# Nanobody design against a RelE/StbE family toxin

The target was a bacterial type II toxin-antitoxin system mRNA interferase toxin of the RelE/StbE family.

Target sequence: MLKIRYSSRFKKDFKAIVKRGYDVKLLEEVLNLLVQEKVLPQKYLDHPLTGNYAGHRECHITPDWLLIYKIEGDILILSLTRTGTHSDLY

Starting nanobody, numbered sequentially rather than by an antibody scheme: QVQLQESGGGLVQAGGSLRLSCAASGSISSDQPLGWYRQAPGKLRELVAAIIIFDLPVYADSVKGRFTISRDNAKNTVYLQMNSLKAEDTAVYYCNANDYDSNKDDDYWGQGTQVTVSS

Predicted structure:
Amino acid sequence: MLKIRYSSRFKKDFKAIVKRGYDVKLLEEVLNLLVQEKVLPQKYLDHPLTGNYAGHRECHITPDWLLIYKIEGDILILSLTRTGTHSDLY
Amino acid sequence: QVQLQESGGGLVQAGGSLRLSCAASGSISSDQPLGWYRQAPGKLRELVAAIIIFDLPVYADSVKGRFTISRDNAKNTVYLQMNSLKAEDTAVYYCNANDYDSNKDDDYWGQGTQVTVSS
């Protein structure tokens, strides 16, 4: 099982989505799958990123709610990088 | 430095309940990951449950629905309520505090508390 890390920026992103009234149980469900290195169901549209986020992945907690994360399997770390809408992140 | 002290372990019959406590001393941020790991004889230490960012819980599949993790920030204490205990839950339970902002892997561990589930 992976150890979770998150940055100061992720903490700000998380506070913003909570203030908007997003259902954090949906994020909890995705994180429980990711820490166990399970393949995310297709509905989460999980895919790798390039460019500034090379080595990261993105999934859709809901159609408009994104999670950008990185798994470093050799050191057993799940890094939570960003979360929010497409407009927040891009 | 942070010191962690577990309590609440013991012997319980299958189907029973226990509540573990982990008191932290020293400086712990309210958004620092806190959790419980367990280690059975001859097995690797495994995550049981953790509270991450602002009370969001994570559980191992084997305990989901039976165990509940919670935190009392005023007492600087994390709890693990264990219900419907099974023989396979027998292990030493360790409290862990994770330094998520460090490039060094600076984890703090308690000494462990034994949980034994008899049939």

All structures and binding effects described here were predicted by computation, not measured.

## Trial 1: I52V

I52V in CDR2 left predicted binding about the same, so the starting design remained the current lead. Isoleucine had rested against target I4, and valine touched both I4 and Y6. The smaller branched side chain apparently served this hydrophobic patch equally well.

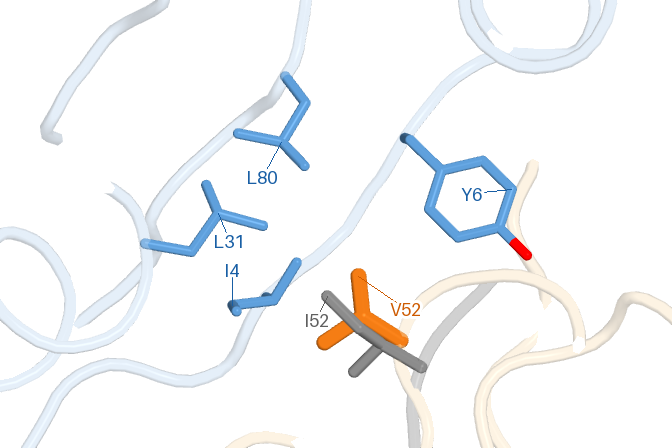
I52V, with the old side chain in gray, the new one in orange and target I4, Y6, L31 and L80 in blue. Each close-up shows one of several predicted models, with close polar atoms joined by dashes; the text counts only contacts that most of the models share.

## Trial 2: I53N and Y100F

Together, I53N in CDR2 and Y100F in CDR3 were predicted to diminish binding. I53 had nestled among target Y6, F10, K11 and F14, with a backbone hydrogen bond to Y6. Y100 had lain against target R5 and Y6 and hydrogen-bonded to K11. The variant could not be placed reliably. Putting polar asparagine among aromatic rings was a plausible cost, though the lost tyrosine hydroxyl could also have mattered.

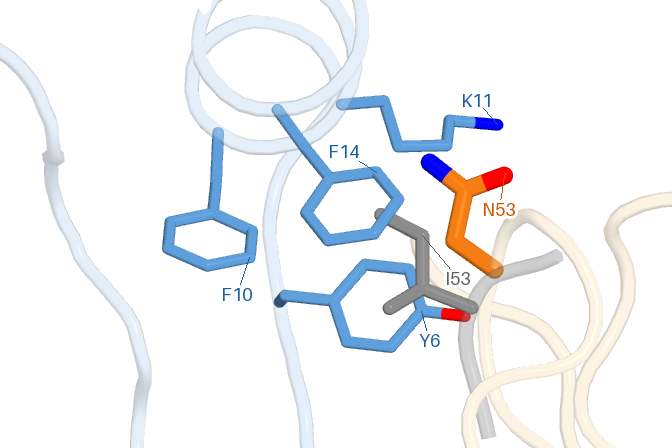
I53N beside target Y6, F10, K11 and F14.

## Trial 3: L56S and Y59D

The modelled interaction got weaker with L56S and Y59D, both in CDR2. L56 had covered the target's helical residues F14, V24 and E28, while Y59 made a backbone hydrogen bond to target N32. No dependable pose emerged. Serine may have left hydrophobic surface uncovered, but its effect could not be separated from the aspartate's.

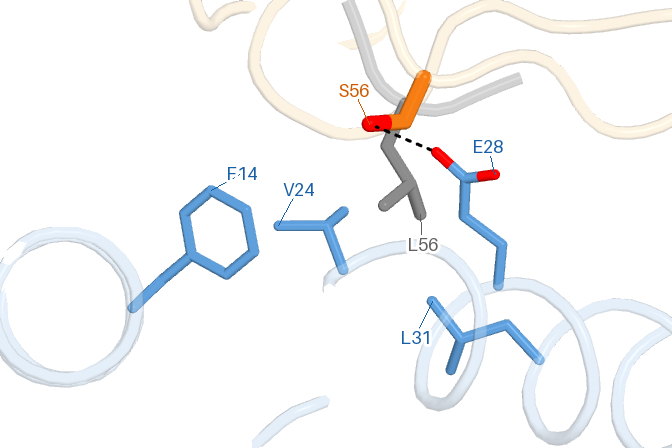
L56S with target F14, V24, E28 and L31.

## Trial 4: Y100E

Y100E in CDR3 made little difference to predicted binding. Glutamate kept none of the tyrosine's contacts with target R5, Y6 and K11. Elsewhere, binder I52 reached target Y6 and binder V58 reached target I4. Either these gains compensated, or the tyrosine had contributed little.

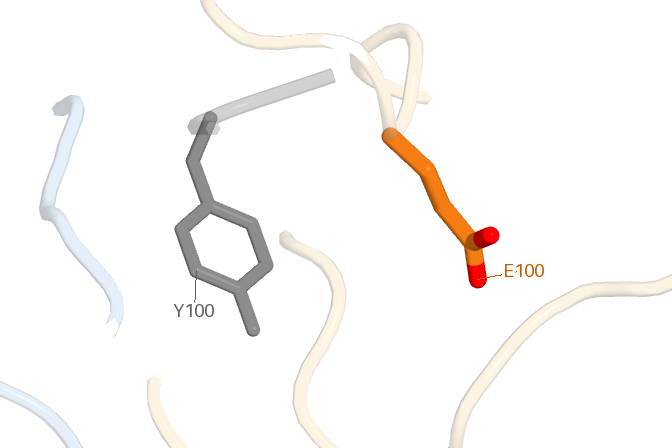
Y100E, with the old binder laid onto the new pose and no target residue close enough to draw.

## Trial 5: I52M and L56R

Pairing I52M with L56R in CDR2 weakened the modelled interaction. In the current lead, I52 touched target I4, and L56 touched target F14, V24 and E28. The variant's placement was uncertain. Despite the nearby acidic E28, arginine may have suited this largely nonpolar site poorly, or the longer methionine may have fitted badly.

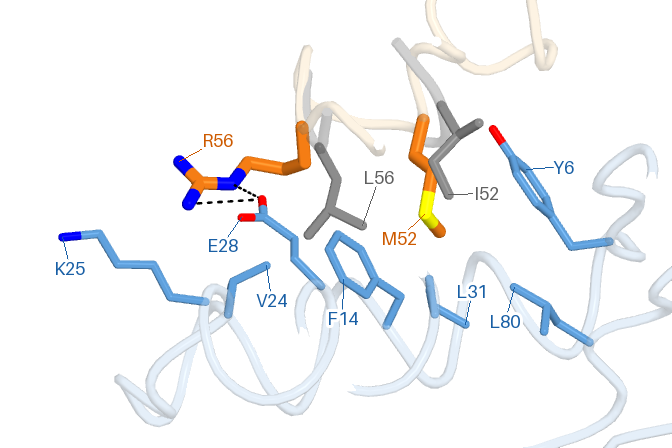
L56R and I52M among target Y6, F14, V24, E28 and L31.

## Trial 6: Y100D

With Y100D in CDR3, predicted binding stayed roughly level. Aspartate only grazed target R5, giving up the tyrosine's packing and its hydrogen bond to target K11. Binder I52 and V58 again picked up target Y6 and I4, respectively. A negative charge here brought no evident benefit, even near basic residues.

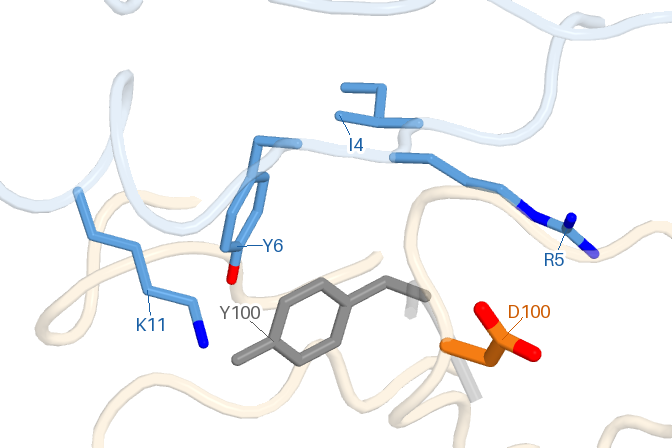
Y100D near target I4, R5, Y6 and K11.

## Trial 7: Y59N

The CDR2 substitution Y59N left the modelled interaction essentially unchanged. Asparagine preserved the backbone hydrogen bond to target N32, suggesting that the ring was dispensable. The added contacts of binder I52 with target Y6 and binder V58 with target I4 appeared here too.

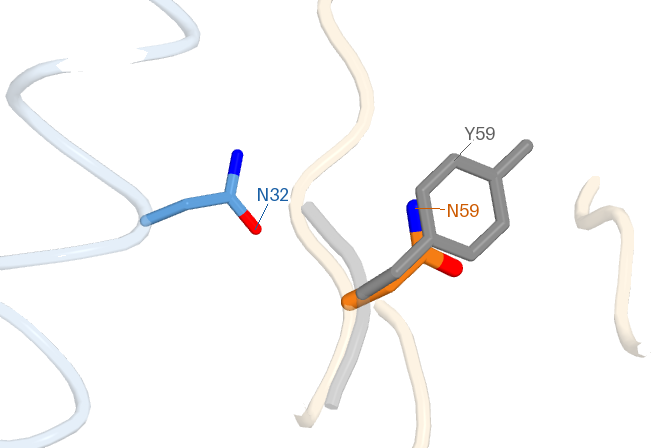
Y59N next to target N32.

## Trial 8: I53M and N98F

Combining I53M in CDR2 with N98F in CDR3 was predicted to neither boost nor diminish binding. Methionine retained the backbone bond to target Y6 and the packing against Y6, F10 and F14, but lost K11. Phenylalanine extended position 98 from target K3 to I4, R5 and I77 as well. Binder I52 gained target Y6, while binder F54 lost target F14. Gains and losses may have cancelled.

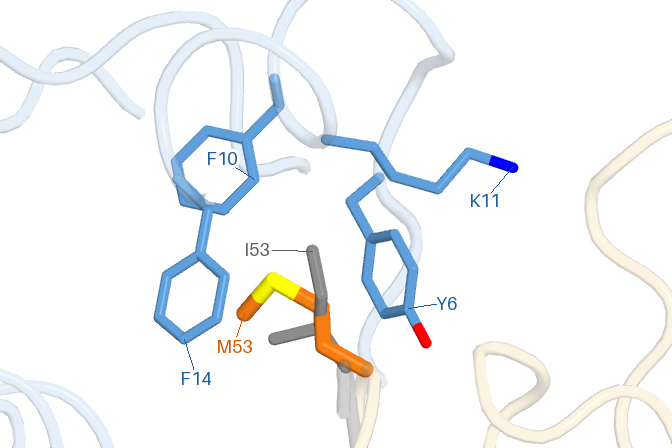
I53M beside target Y6, F10, K11 and F14.

## Trial 9: S102Q

Predicted binding held steady after S102Q in CDR3. Neither serine nor the longer glutamine made lasting contact with the target, consistent with a side chain lying outside the interface.

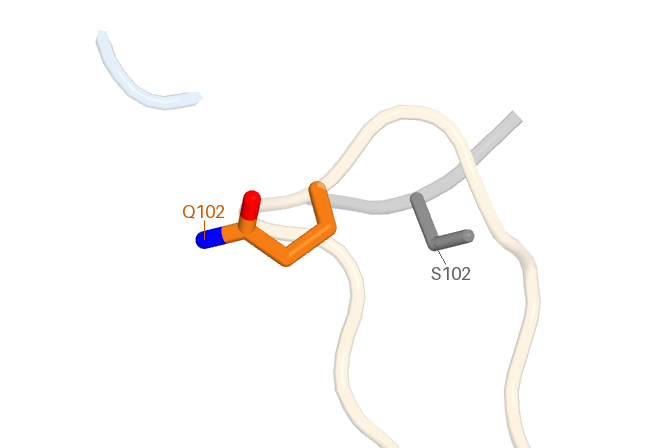
S102Q, with the old binder superimposed on the new pose and no target residue within drawing range.

## Trial 10: I52A and N98I

I52A in CDR2 and N98I in CDR3 were together predicted to diminish binding. I52 and N98 had leaned on the target's strand residues I4 and K3, respectively, and the variant had no trustworthy pose. Alanine may have been too small where valine had sufficed, or branched isoleucine may have disturbed CDR3.

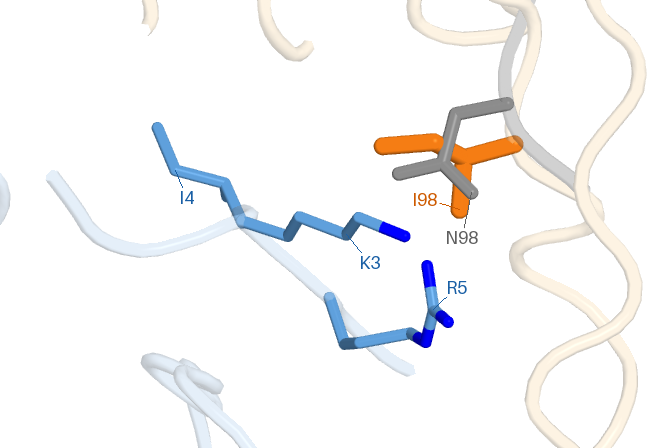
N98I alongside target K3, I4 and R5.

## Trial 11: V58R and D107W

The modelled interaction got much weaker with V58R in CDR2 and D107W in CDR3. V58 had contacted target N32, and D107 had formed a salt bridge with target K3. The new contacts could not be established. Tryptophan cannot make that bridge, and arginine brought bulk and charge toward a mostly hydrophobic surface, so either could have been responsible.

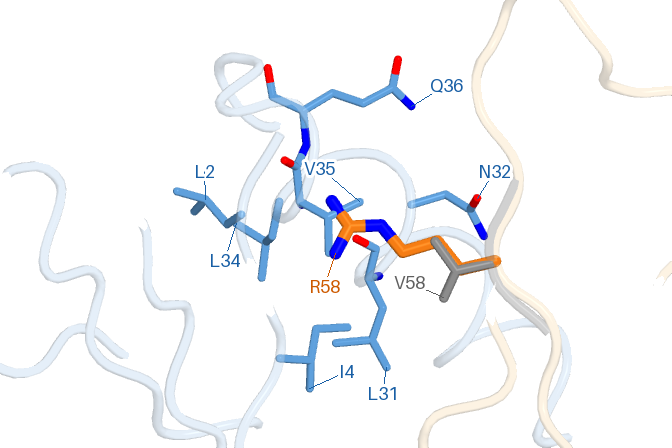
V58R, with the variant laid onto the earlier design's pose, near target I4, L31, N32 and V35.

## Trial 12: S102G

S102G in CDR3 was predicted to boost binding, and the variant became the current lead. Like serine, glycine had no persistent target contact. Binder V58 gained target I4, but that had also happened in neutral variants, so the contacts did not explain the result. Since glutamine had not helped, glycine's backbone freedom may have let the loop settle more favorably.

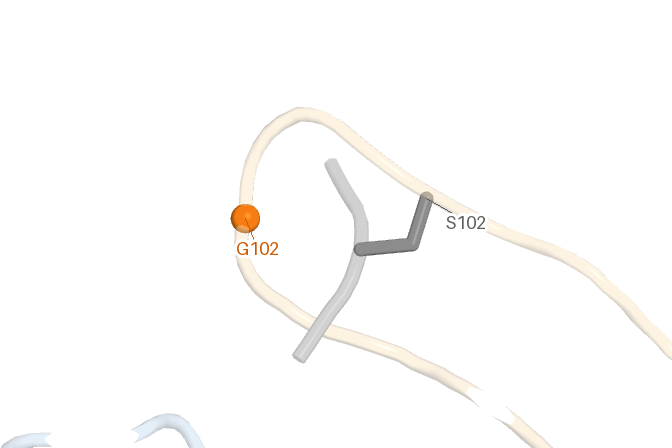
S102G, with the old binder overlaid on the new pose and no target residue near enough to show.

## Trial 13: F54Y

F54Y in CDR2 made the modelled interaction much stronger and joined S102G in the current lead. Tyrosine kept the ring's contacts with target F14 and K15 and also reached V18 on the same helix. Binder D31 gained a salt bridge to target K15, while binder L47 and V58 gained target K3 and M1, respectively. The slightly longer, more polar side chain may have suited this mixed hydrophobic and charged surface and helped seat the whole nanobody.

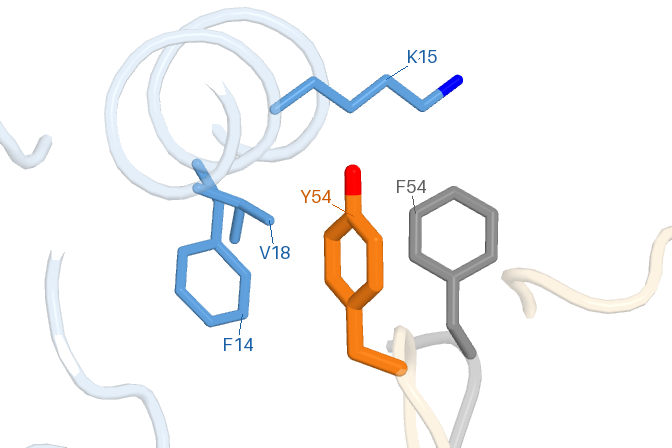
F54Y against target F14, K15 and V18.

## Trial 14: Q32D and P57T

Q32D in CDR1 and P57T in CDR2 were jointly predicted to boost binding, and both entered the current lead. Q32 had only brushed target Y6 and K11, whereas aspartate formed a salt bridge with K11 as binder D31 lost its own. P57 had rested on target E28 and made a backbone hydrogen bond to target N32. Threonine made backbone bonds to both, plausibly because it has the amide hydrogen that proline lacks.

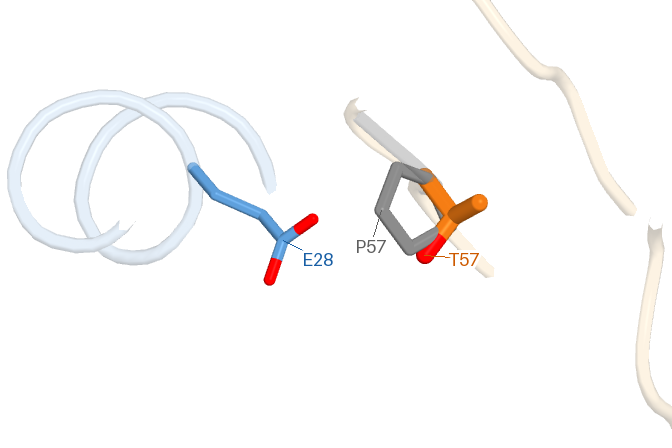
P57T next to target E28.

## Trial 15: D32S

D32S in CDR1 had no appreciable effect on predicted binding, and the current lead kept its aspartate. Serine gave up the salt bridge to target K11 and merely skimmed target Y6. That bridge thus seemed dispensable, which hinted that P57T mattered more in the preceding pair, although it was never tested alone.

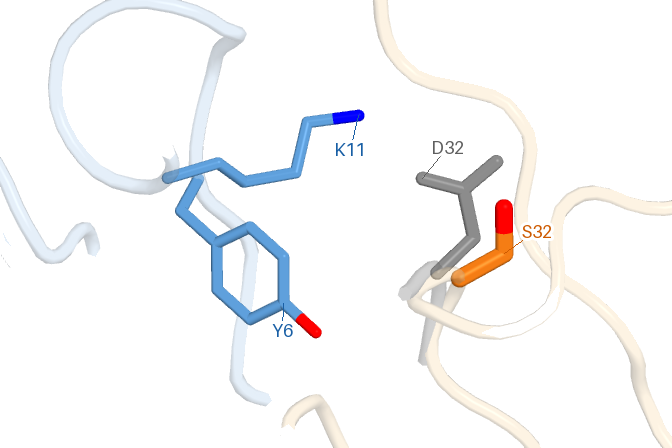
D32S near target Y6 and K11.

## Trial 16: D32S and D105E

The modelled interaction was about as strong with D32S in CDR1 plus D105E in CDR3. Serine again lost the bridge to target K11. D105 had paired with target R5, and the longer glutamate reached both K3 and R5. As D32S alone was neutral, the extra salt bridge apparently added little, as is common for ion pairs exposed to water.

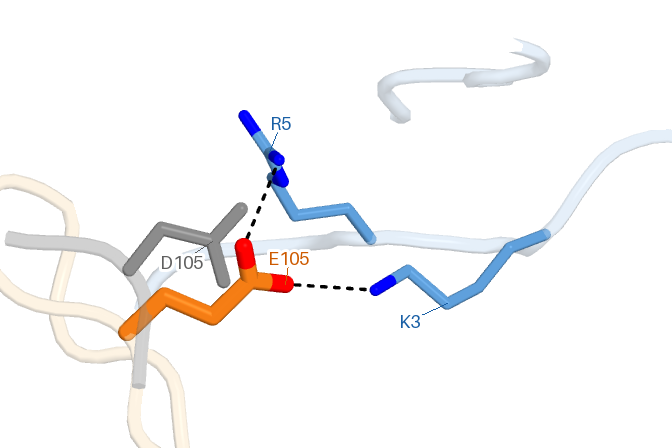
D105E with target K3 and R5.

## Trial 17: Y100N

Y100N in CDR3 left predicted binding much as it was. Tyrosine had spread over target R5, Y6 and S7, whereas asparagine touched target K11 instead. As with the acidic replacements, losing the ring seemed to cost little.

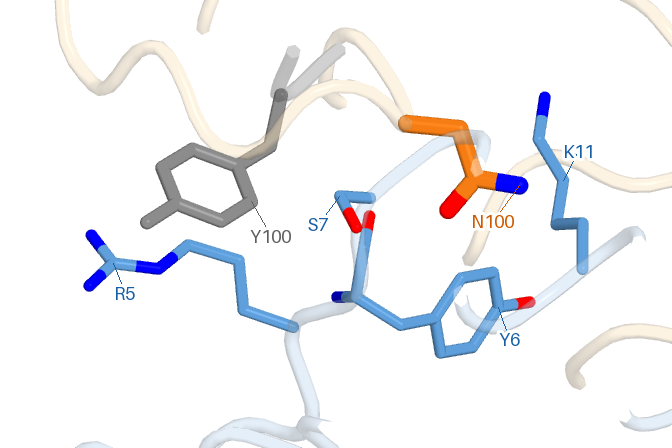
Y100N among target R5, Y6, S7 and K11.

## Trial 18: Y59T

No real change in the modelled interaction followed Y59T in CDR2. Threonine kept the backbone hydrogen bonds to target N32 and Q36, further suggesting that this position worked through its main chain.

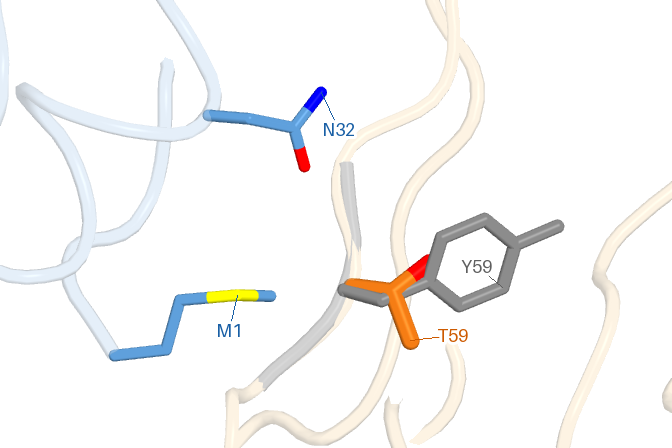
Y59T near target M1 and N32.

## Trial 19: Y100F

Y100F in CDR3 was predicted to leave binding about the same. Phenylalanine lay against target R5, Y6 and S7 just as tyrosine had. This pointed toward I53N as the likelier cause of the loss in trial 2, although the surrounding design had since changed.

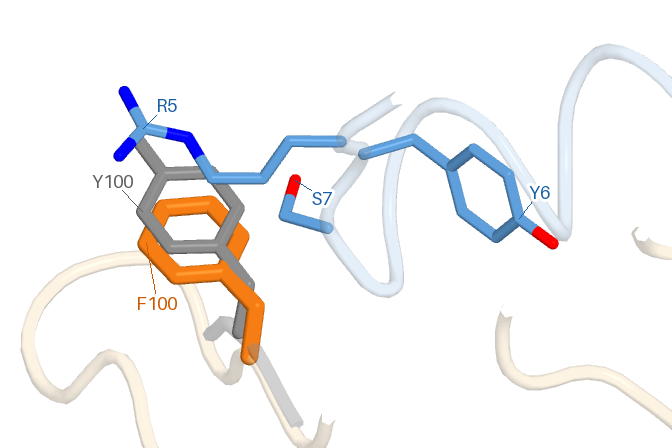
Y100F against target R5, Y6 and S7.

## Final design

The best design carried Q32D, F54Y, P57T and S102G. It was predicted to bind much more strongly than the starting nanobody, and its interface was modelled with confidence.

Final sequence: QVQLQESGGGLVQAGGSLRLSCAASGSISSDDPLGWYRQAPGKLRELVAAIIIYDLTVYADSVKGRFTISRDNAKNTVYLQMNSLKAEDTAVYYCNANDYDGNKDDDYWGQGTQVTVSS

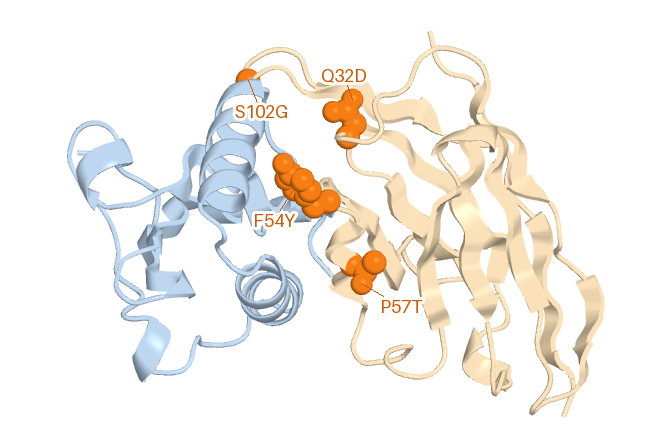
The final complex, with the target in pale blue, the binder in pale orange and side chains differing from the start as orange spheres.

## What the target wants from a binder

The predictions favored an interface centered on CDR2. Binder I52, I53, L56 and V58 covered a hydrophobic surface including target I4, Y6, F14, V24, L27, L31 and V35, and medium-sized nonpolar side chains appeared to suit these positions. Tyrosine at binder 54, facing target F14, K15 and V18, gave the largest predicted gain. Binder 57 and 59 held target E28, N32 and Q36 through backbone hydrogen bonds, with threonine probably preferable to proline at 57 and several side chains acceptable at 59.

Around this core, binder D31, D32, D61, D105 and D107 paired with target K15, K11, K38, R5 and K3, respectively, although removing the bridge at 32 or adding one at 105 changed little. In CDR3, the predictions favored glycine at 102 and tolerated aromatic, acidic or amide side chains at 100.

The disfavored combinations were I53N with Y100F, L56S with Y59D, I52M with L56R, I52A with N98I and, most of all, V58R with D107W. None isolated a single cause, but each made a hydrophobic CDR2 residue polar, charged or much smaller, so the predictions argued for avoiding such changes.